# Substitutions in a minibinder against an alphaproteobacterial chemotaxis protein

Target, a chemotaxis protein from Alphaproteobacteria: MNQPAAARSLSESLDLVAREVTDLVAVGDQLQDLISRLVQTAGQSDPSAMIEAQAADLLSQRLSGLASFVRALADAAPADVAADIDDALRVLTLTEQARRLSDPSHAPAETGDPMTFWD

Starting binder: SIQEIIASLTGIIILLKALLKMLQKSADKNEKAGNKERAEHMKTIVRLTKTAISEAEDFLEFAQN

Predicted starting complex, target first:
């Protein structure tokens, strides 16, 4: 039975997915900043570096739109339908992602991230 | 790293597909129970979830190329 393990609703599961996409936006922003700094450190202001920075910005914009879209789905999804995602969680390759998505409501903001930065 | 983004997005797509199946099952259950308004609402969410999956898959293809 899934009730003692804090059964997760369909709406909650979609919200957790939206949080994962939002975390990807932050990673994308950090990569964009790193690329910009490496270009400046190299002392080159060539057009190819500018094109790469624009591509990174477009990637972040697309991820942000996806995160907003999934969050809207979570808000619209019924809160009274349970989601059983155990099989899907077993195929995830990123251990941290699987742990965050397995971590129910007992303390997701604190237990999911003992460090504040990604690897 | 771009590989970390690709792997994370792959996991997100897998989870969205699992949630899509559960949404479809719940929509069918509500339709059989005669809850037409709720069934139609859930079918809309199914359609939008399919759209989210498609957008994520397009992004994944872009990031891999």
């Amino acid at each position: 039975m899934n009730q003692p393990a804090a059964a997760r609703s369909l709406s909650e599961s979609l919200d957790l997915v939206a949080r994962e996409v939002t975390d990807l936006v932050a990673v994308g922003d950090q990569l964009q900043d790193l690329i910009s700094r490496l270009v400046q450190t190299a002392g080159q202001s060539d057009p190819s570096a500018m094109i790469e920075a624009q591509a990174a910005d477009l990637l972040s914009q697309r991820l942000s739109g996806l995160a907003s879209f999934v969050r809207a789905l979570a808000d619209a999804a019924p809160a009274d339908v349970a989601a059983d995602i155990d099989d899907a969680l077993r195929v995830l390759t990123l251990t941290e992602q699987a742990r965050r998505l397995s971590d129910p409501s007992h303390a997701p903001a604190e237990t999911g991230d003992p460090m504040t930065f990604w690897d | 790293s771009i590989q970390e983004i690709i792997a994370s997005l792959t996991g997100i797509i897998i989870l969205l597909k699992a949630l899509l199946k559960m949404l479809q099952k719940s929509a069918d259950k509500n339709e059989k129970a005669g809850n037409k308004e709720r069934a139609e609402h859930m079918k809309t969410i199914v359609r939008l979830t399919k759209t989210a999956i498609s957008e994520a898959e397009d992004f994944l293809e872009f990031a891999q190329n």

All structures and outcomes below were computed, so they are plausible but untested predictions.

## A to S at position 7, G to T at position 11

Together, these substitutions decreased predicted affinity relative to the starting design, the initial reference. In the binder's first helix, A7 had rested against target L94, while G11 grazed target L92 and Q97. The variant could not be placed reliably. Threonine may have crowded a close approach, or serine may have suited the leucine less well.

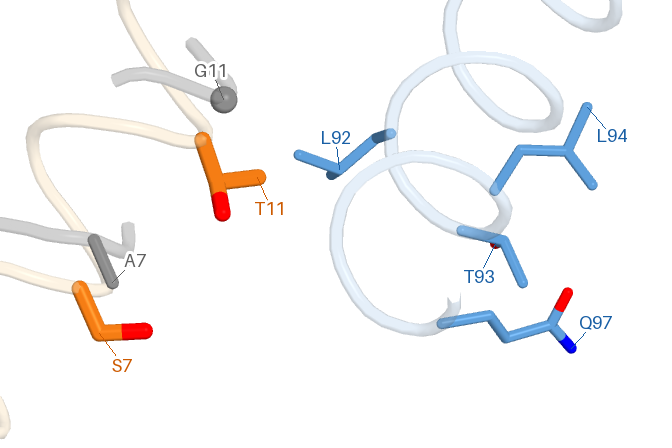
A to S at position 7 and G to T at position 11 near target L92, L94 and Q97, with old side chains gray, new ones orange and target residues blue. Throughout, dashed lines are the polar contacts of just the one model drawn; the text goes by what most predictions agree on, which may be fewer bonds.

## L to N at position 9

Asparagine at this first-helix position was expected to hurt binding. Binder L9 had lain against target L24, and the variant had no dependable binding mode. A polar amide was probably a poor partner for that hydrophobic side chain.

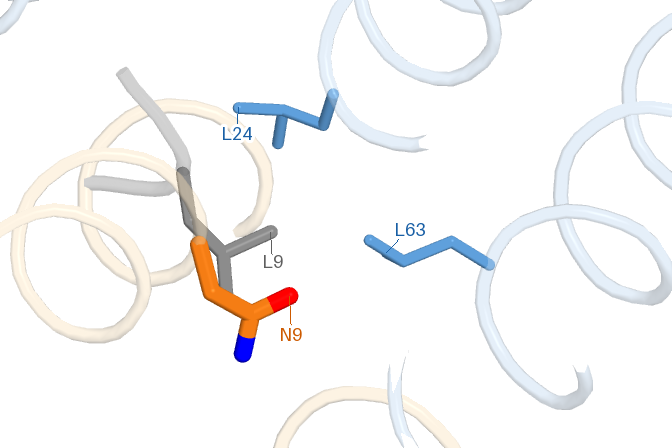
L to N at position 9, beside target L24 and L63.

## L to F at position 48, F to Y at position 59

Predicted affinity was essentially unchanged by this second-helix pair, so the reference stayed. Binder F48 met target F69 and L73, just as leucine had. Binder Y59 kept target R62 but traded L59 and L63 for L66. Elsewhere, binder I5 and F62 gained contacts while E55 lost its salt bridge to target R62, so gains and losses may have cancelled.

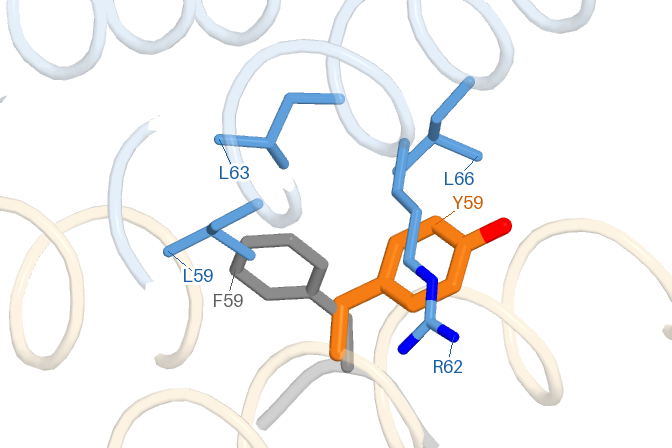
F to Y at position 59, among target L59, R62, L63 and L66.

## S to I at position 26

Isoleucine here lowered predicted affinity. Binder S26, late in the first helix, had only brushed V81 in a target loop. A hydrophobic replacement might seem a natural match for valine, but the variant had no trustworthy placement, and the contacts did not explain why.

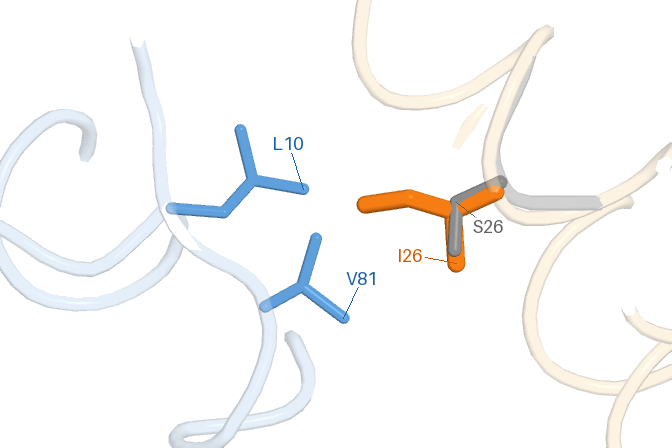
S to I at position 26, overlaid on the reference pose near target L10 and V81.

## L to K at position 19, I to L at position 45

This pair was expected to hurt. Binder L19 had nestled among target L10, S13, L14 and I85, while binder I45, on the second helix, met target A76 and A77. No convincing complex emerged. Burying a charged lysine in a largely hydrophobic patch was the likelier problem, although neither substitution was tried alone.

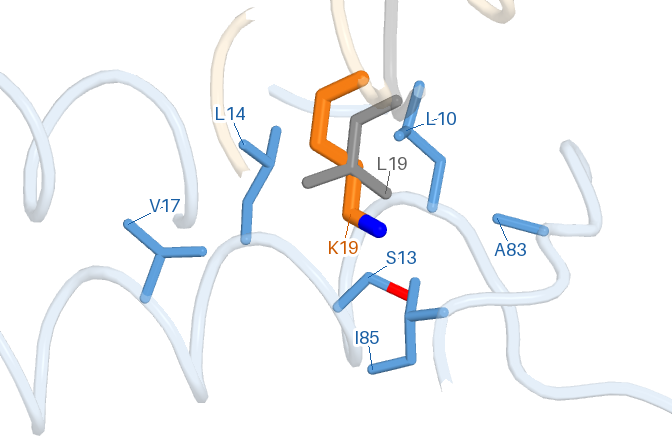
L to K at position 19, with target L10, S13, L14 and I85.

## S to R at position 26, R to D at position 38

Predicted affinity decreased with these two substitutions. Binder S26 had skimmed target V81, and binder R38, in the second helix, had formed a salt bridge with target D80. The variant's placement was uncertain, but aspartate would plausibly turn that attraction into repulsion. The part played by R26 could not be separated.

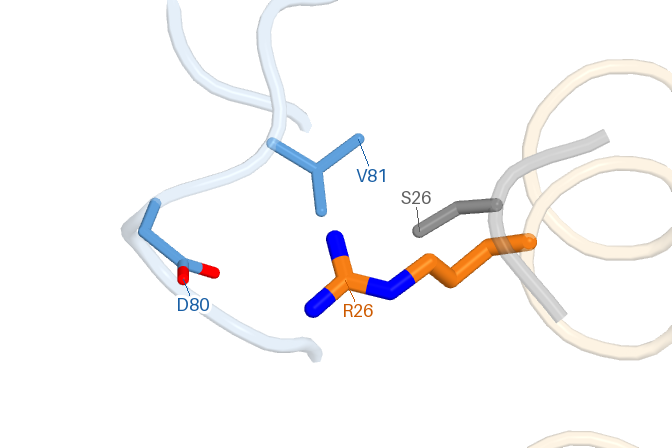
S to R at position 26, near target D80 and V81.

## S to V at position 1, I to F at position 14

The variant carrying V1 and F14 had lower predicted affinity. The binder's terminal S1 had made no lasting contact, whereas I14 in the first helix sat against target A88 and V91. The new contacts could not be established, though the rigid ring may have fitted poorly where isoleucine had been.

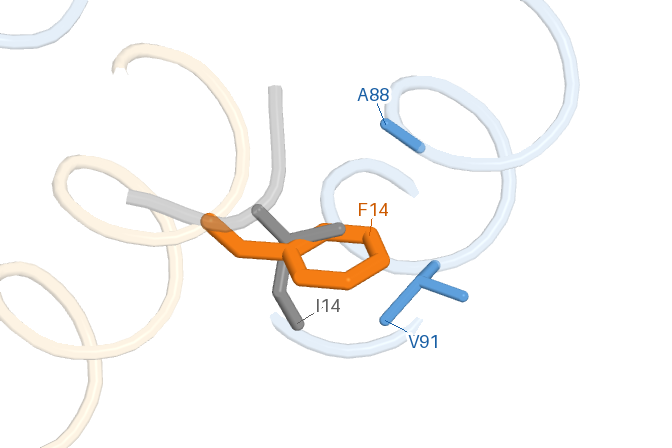
I to F at position 14, facing target A88 and V91.

## L to V at position 9, A to K at position 56

Binding was expected to suffer from this combination. Binder L9 had covered target L24, and A56 in the second helix had just reached target L66. The variant found no reliable pose. Valine may have been too short, or lysine too long and charged for its nonpolar surroundings.

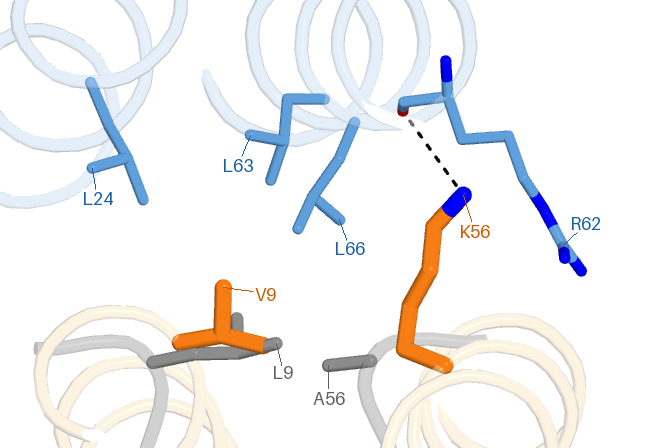
L to V at position 9 and A to K at position 56, with target L24, R62, L63 and L66.

## S to H at position 26

Histidine left predicted affinity about level and was not kept. Binder H26 made fuller contact with target V81 than serine had, without evident benefit. Since this larger residue was tolerated, size alone seemed unlikely to explain the isoleucine result.

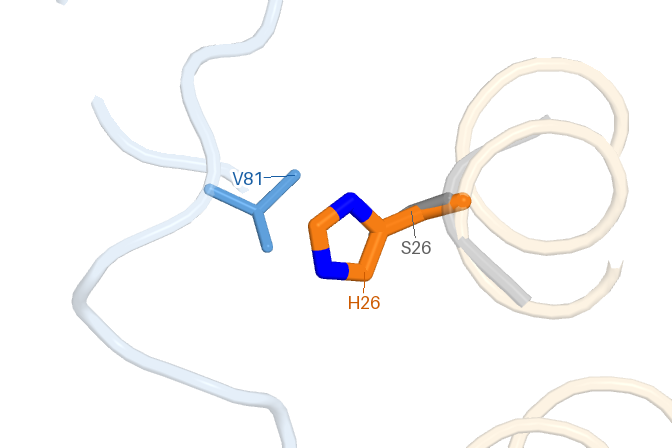
S to H at position 26, next to target V81.

## H to M at position 41

Methionine in this second-helix position decreased predicted affinity. Binder H41 had hydrogen-bonded to the backbone of target A76, and the variant could not be positioned with confidence. Methionine's side chain cannot donate a hydrogen bond, which may account for the loss.

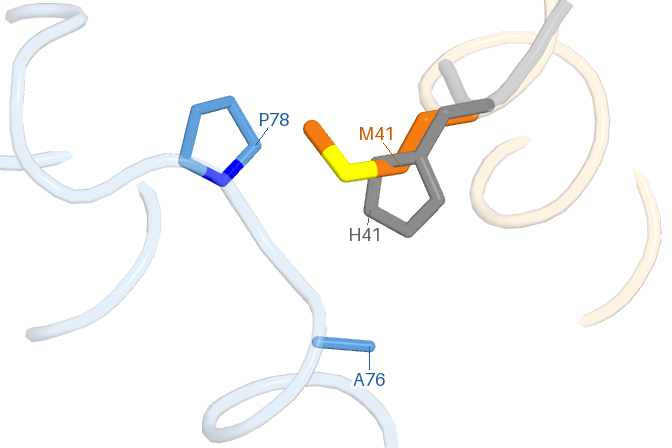
H to M at position 41, overlaid on the reference pose beside target A76 and P78.

## F to T at position 59

Threonine produced a large increase in predicted affinity, and this variant became the reference. Binder F59 had spanned target L59, R62 and L63, whereas T59 settled against L63 alone. Other binder residues gained partners: R38 met target P78, E55 met target L66, and F62 met target L58.

The ring may have propped the second helix away from the target, which would also fit the lack of gain in the variant with tyrosine here. A residue with many contacts can still be too big for its site.

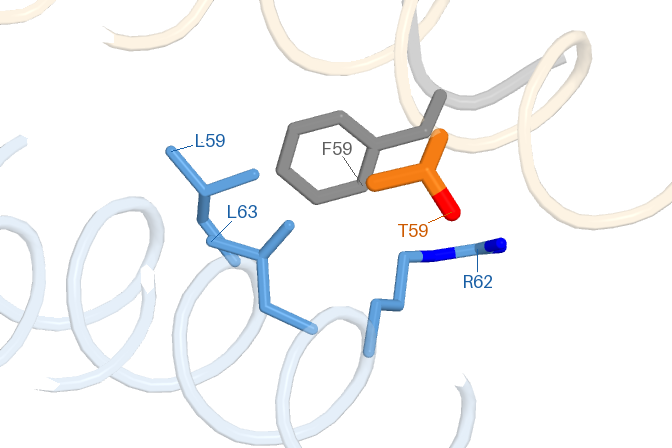
F to T at position 59, against target L59, R62 and L63.

## M to T at position 22

This substitution was expected to help and was carried forward. Binder M22, in the first helix, had leaned on target loop residues A83, D84 and I85. T22 instead hydrogen-bonded to the backbone of D84, suggesting that a short polar side chain suited the loop's exposed main chain. Binder L15 also gained target L89, while binder R38 slipped off target P78.

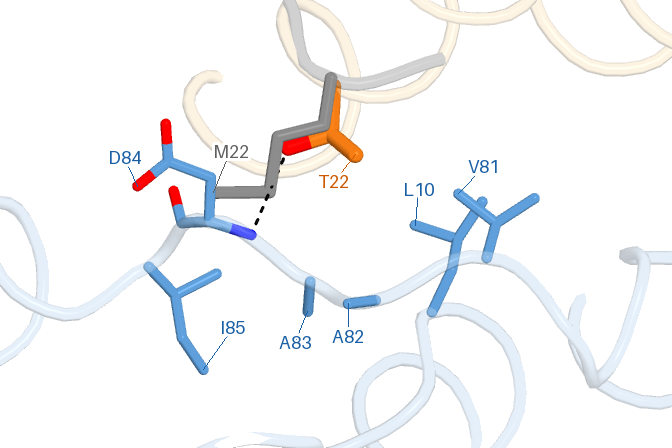
M to T at position 22, alongside target A83, D84 and I85.

## R to M at position 38

With methionine here, predicted affinity fell. Binder R38 had paired with target D80, but M38 held no steady contact, and the salt bridge from binder E55 to target R62 also disappeared. Along with the earlier aspartate variant, this pointed to a preference for positive charge at position 38.

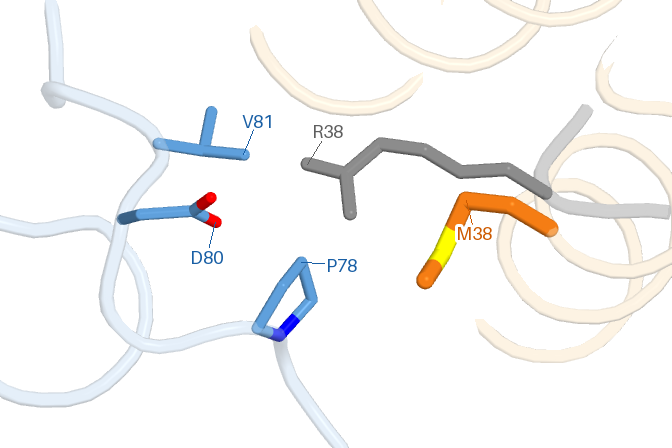
R to M at position 38, near target P78, D80 and V81.

## L to A at position 23, E to M at position 55

Predicted affinity increased, and both substitutions entered the reference. Binder A23 retained only a trace of leucine's contact with target L10. Binder M55 gave up the salt bridge to target R62, kept L66 and added F69, so a flexible nonpolar chain may have suited this patch better.

Binder R38 and H41 also gained target P78, and binder M42 reached target V81, although binder L15 lost target L89. Neither substitution could be credited alone.

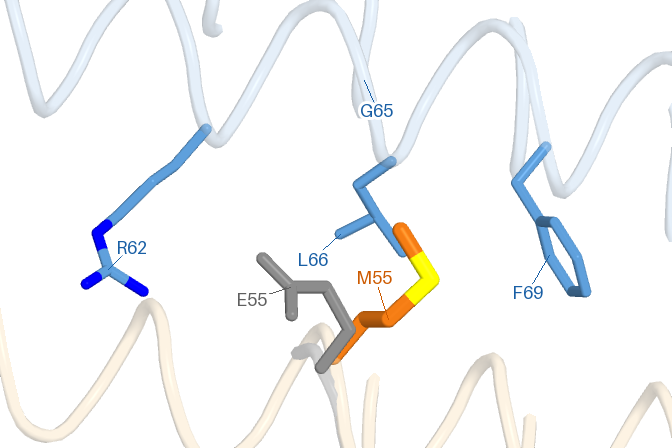
E to M at position 55, with target R62, L66 and F69.

## A to G at position 7, L to P at position 16

These first-helix substitutions sharply decreased predicted affinity. Binder G7 lost alanine's contact with target L94 and only grazed T95, while binder P16 still met target V17. Binder S8 lost its hydrogen bonds to target Q97, and binder I5 left target L24. New contacts from binder I2 and E4, including a salt bridge to target R99, did not compensate. Glycine and proline both tend to destabilize helices, so either could have disturbed this one.

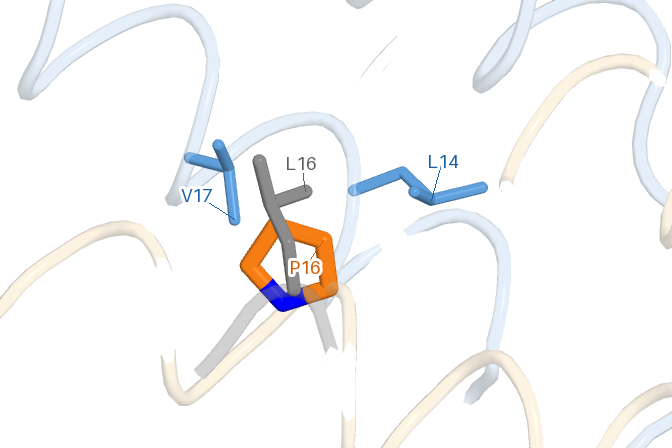
L to P at position 16, beside target L14 and V17.

## E to Y at position 4, L to V at position 15

This first-helix pair raised predicted affinity and became the new reference. Binder E4 had touched target V27, and Y4 extended across L24, V27 and L94. Binder V15 kept target I85 but exchanged V17 and L101 for L92, while binder I5 lost target L63. The ring's broader hydrophobic coverage was a plausible cause, though valine may have contributed.

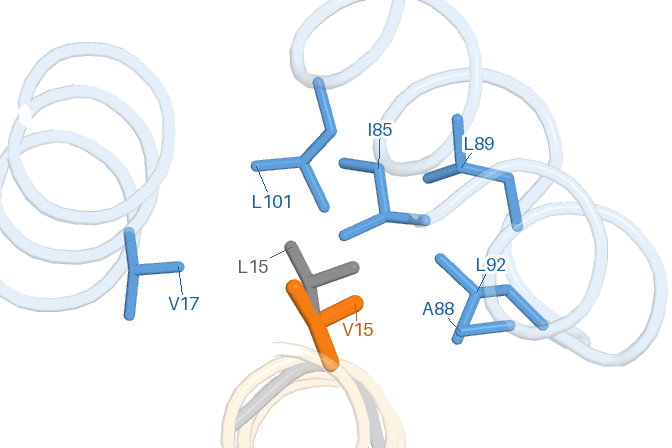
L to V at position 15, among target V17, I85, L92 and L101.

## H to Y at position 41

Tyrosine made no appreciable difference to predicted affinity, so histidine stayed. Binder Y41 preserved both the hydrogen bond to the target A76 backbone and the contact with P78, although binder R38, M42 and I45 lost some packing. Set beside the methionine result, this suggested that hydrogen bonding, perhaps aided by a ring, mattered here.

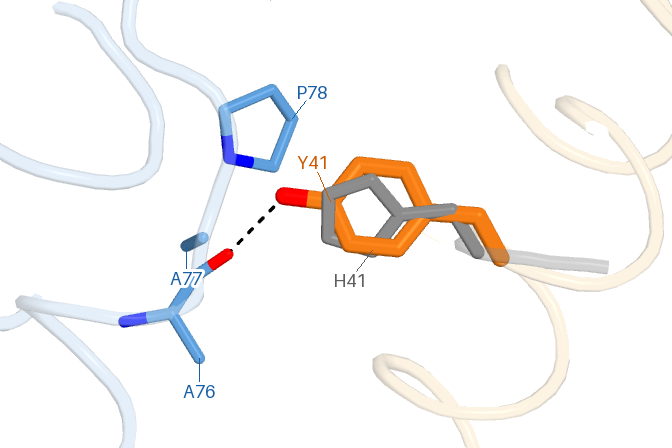
H to Y at position 41, with target A76, A77 and P78.

## The final design and what the target favors

The best design overall: SIQYIIASLTGIIIVLKALLKTAQKSADKNEKAGNKERAEHMKTIVRLTKTAISMAEDTLEFAQN

Its predicted affinity was far above that of the start, and its interface was modelled with confidence. It carried the new residues Y4, V15, T22, A23, M55 and T59.

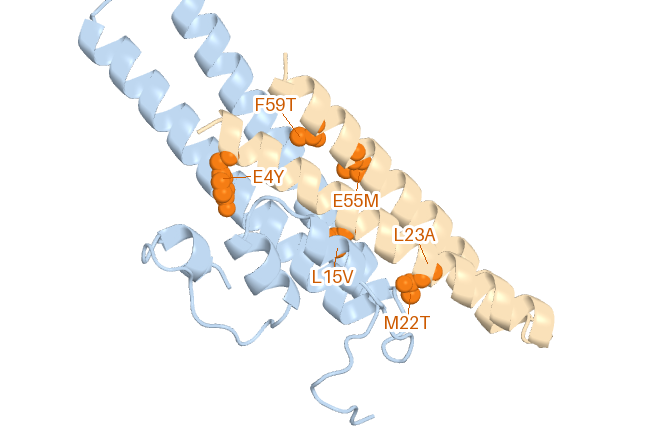
The final complex, with the target pale blue, the binder pale orange and side chains that differ from the start as orange spheres.

The predictions favored two intact helices with a mostly hydrophobic face. On the first, binder Y4, I5 and L9 covered the area around target L24, while binder I14, V15 and L19 supplied aliphatic packing near target I85, A88 and L92. On the second, binder L48, A52 and M55 gathered around target F69. The clearest preference was for compact threonine over phenylalanine at binder position 59. Threonine was also favored at 22, although in the final model it simply rested on target A83, without the earlier hydrogen bond.

The favored polar anchors were binder S8 against target Q97, a positive residue at 38 for target D80, and a hydrogen-bonding ring at 41 for the target A76 backbone. The predictions argued against asparagine at binder position 9 and isoleucine at 26. Less certainly, because the evidence came from paired substitutions, they disfavored lysine at 19 or 56, added bulk at 11 or 14, and new glycine or proline in the first helix.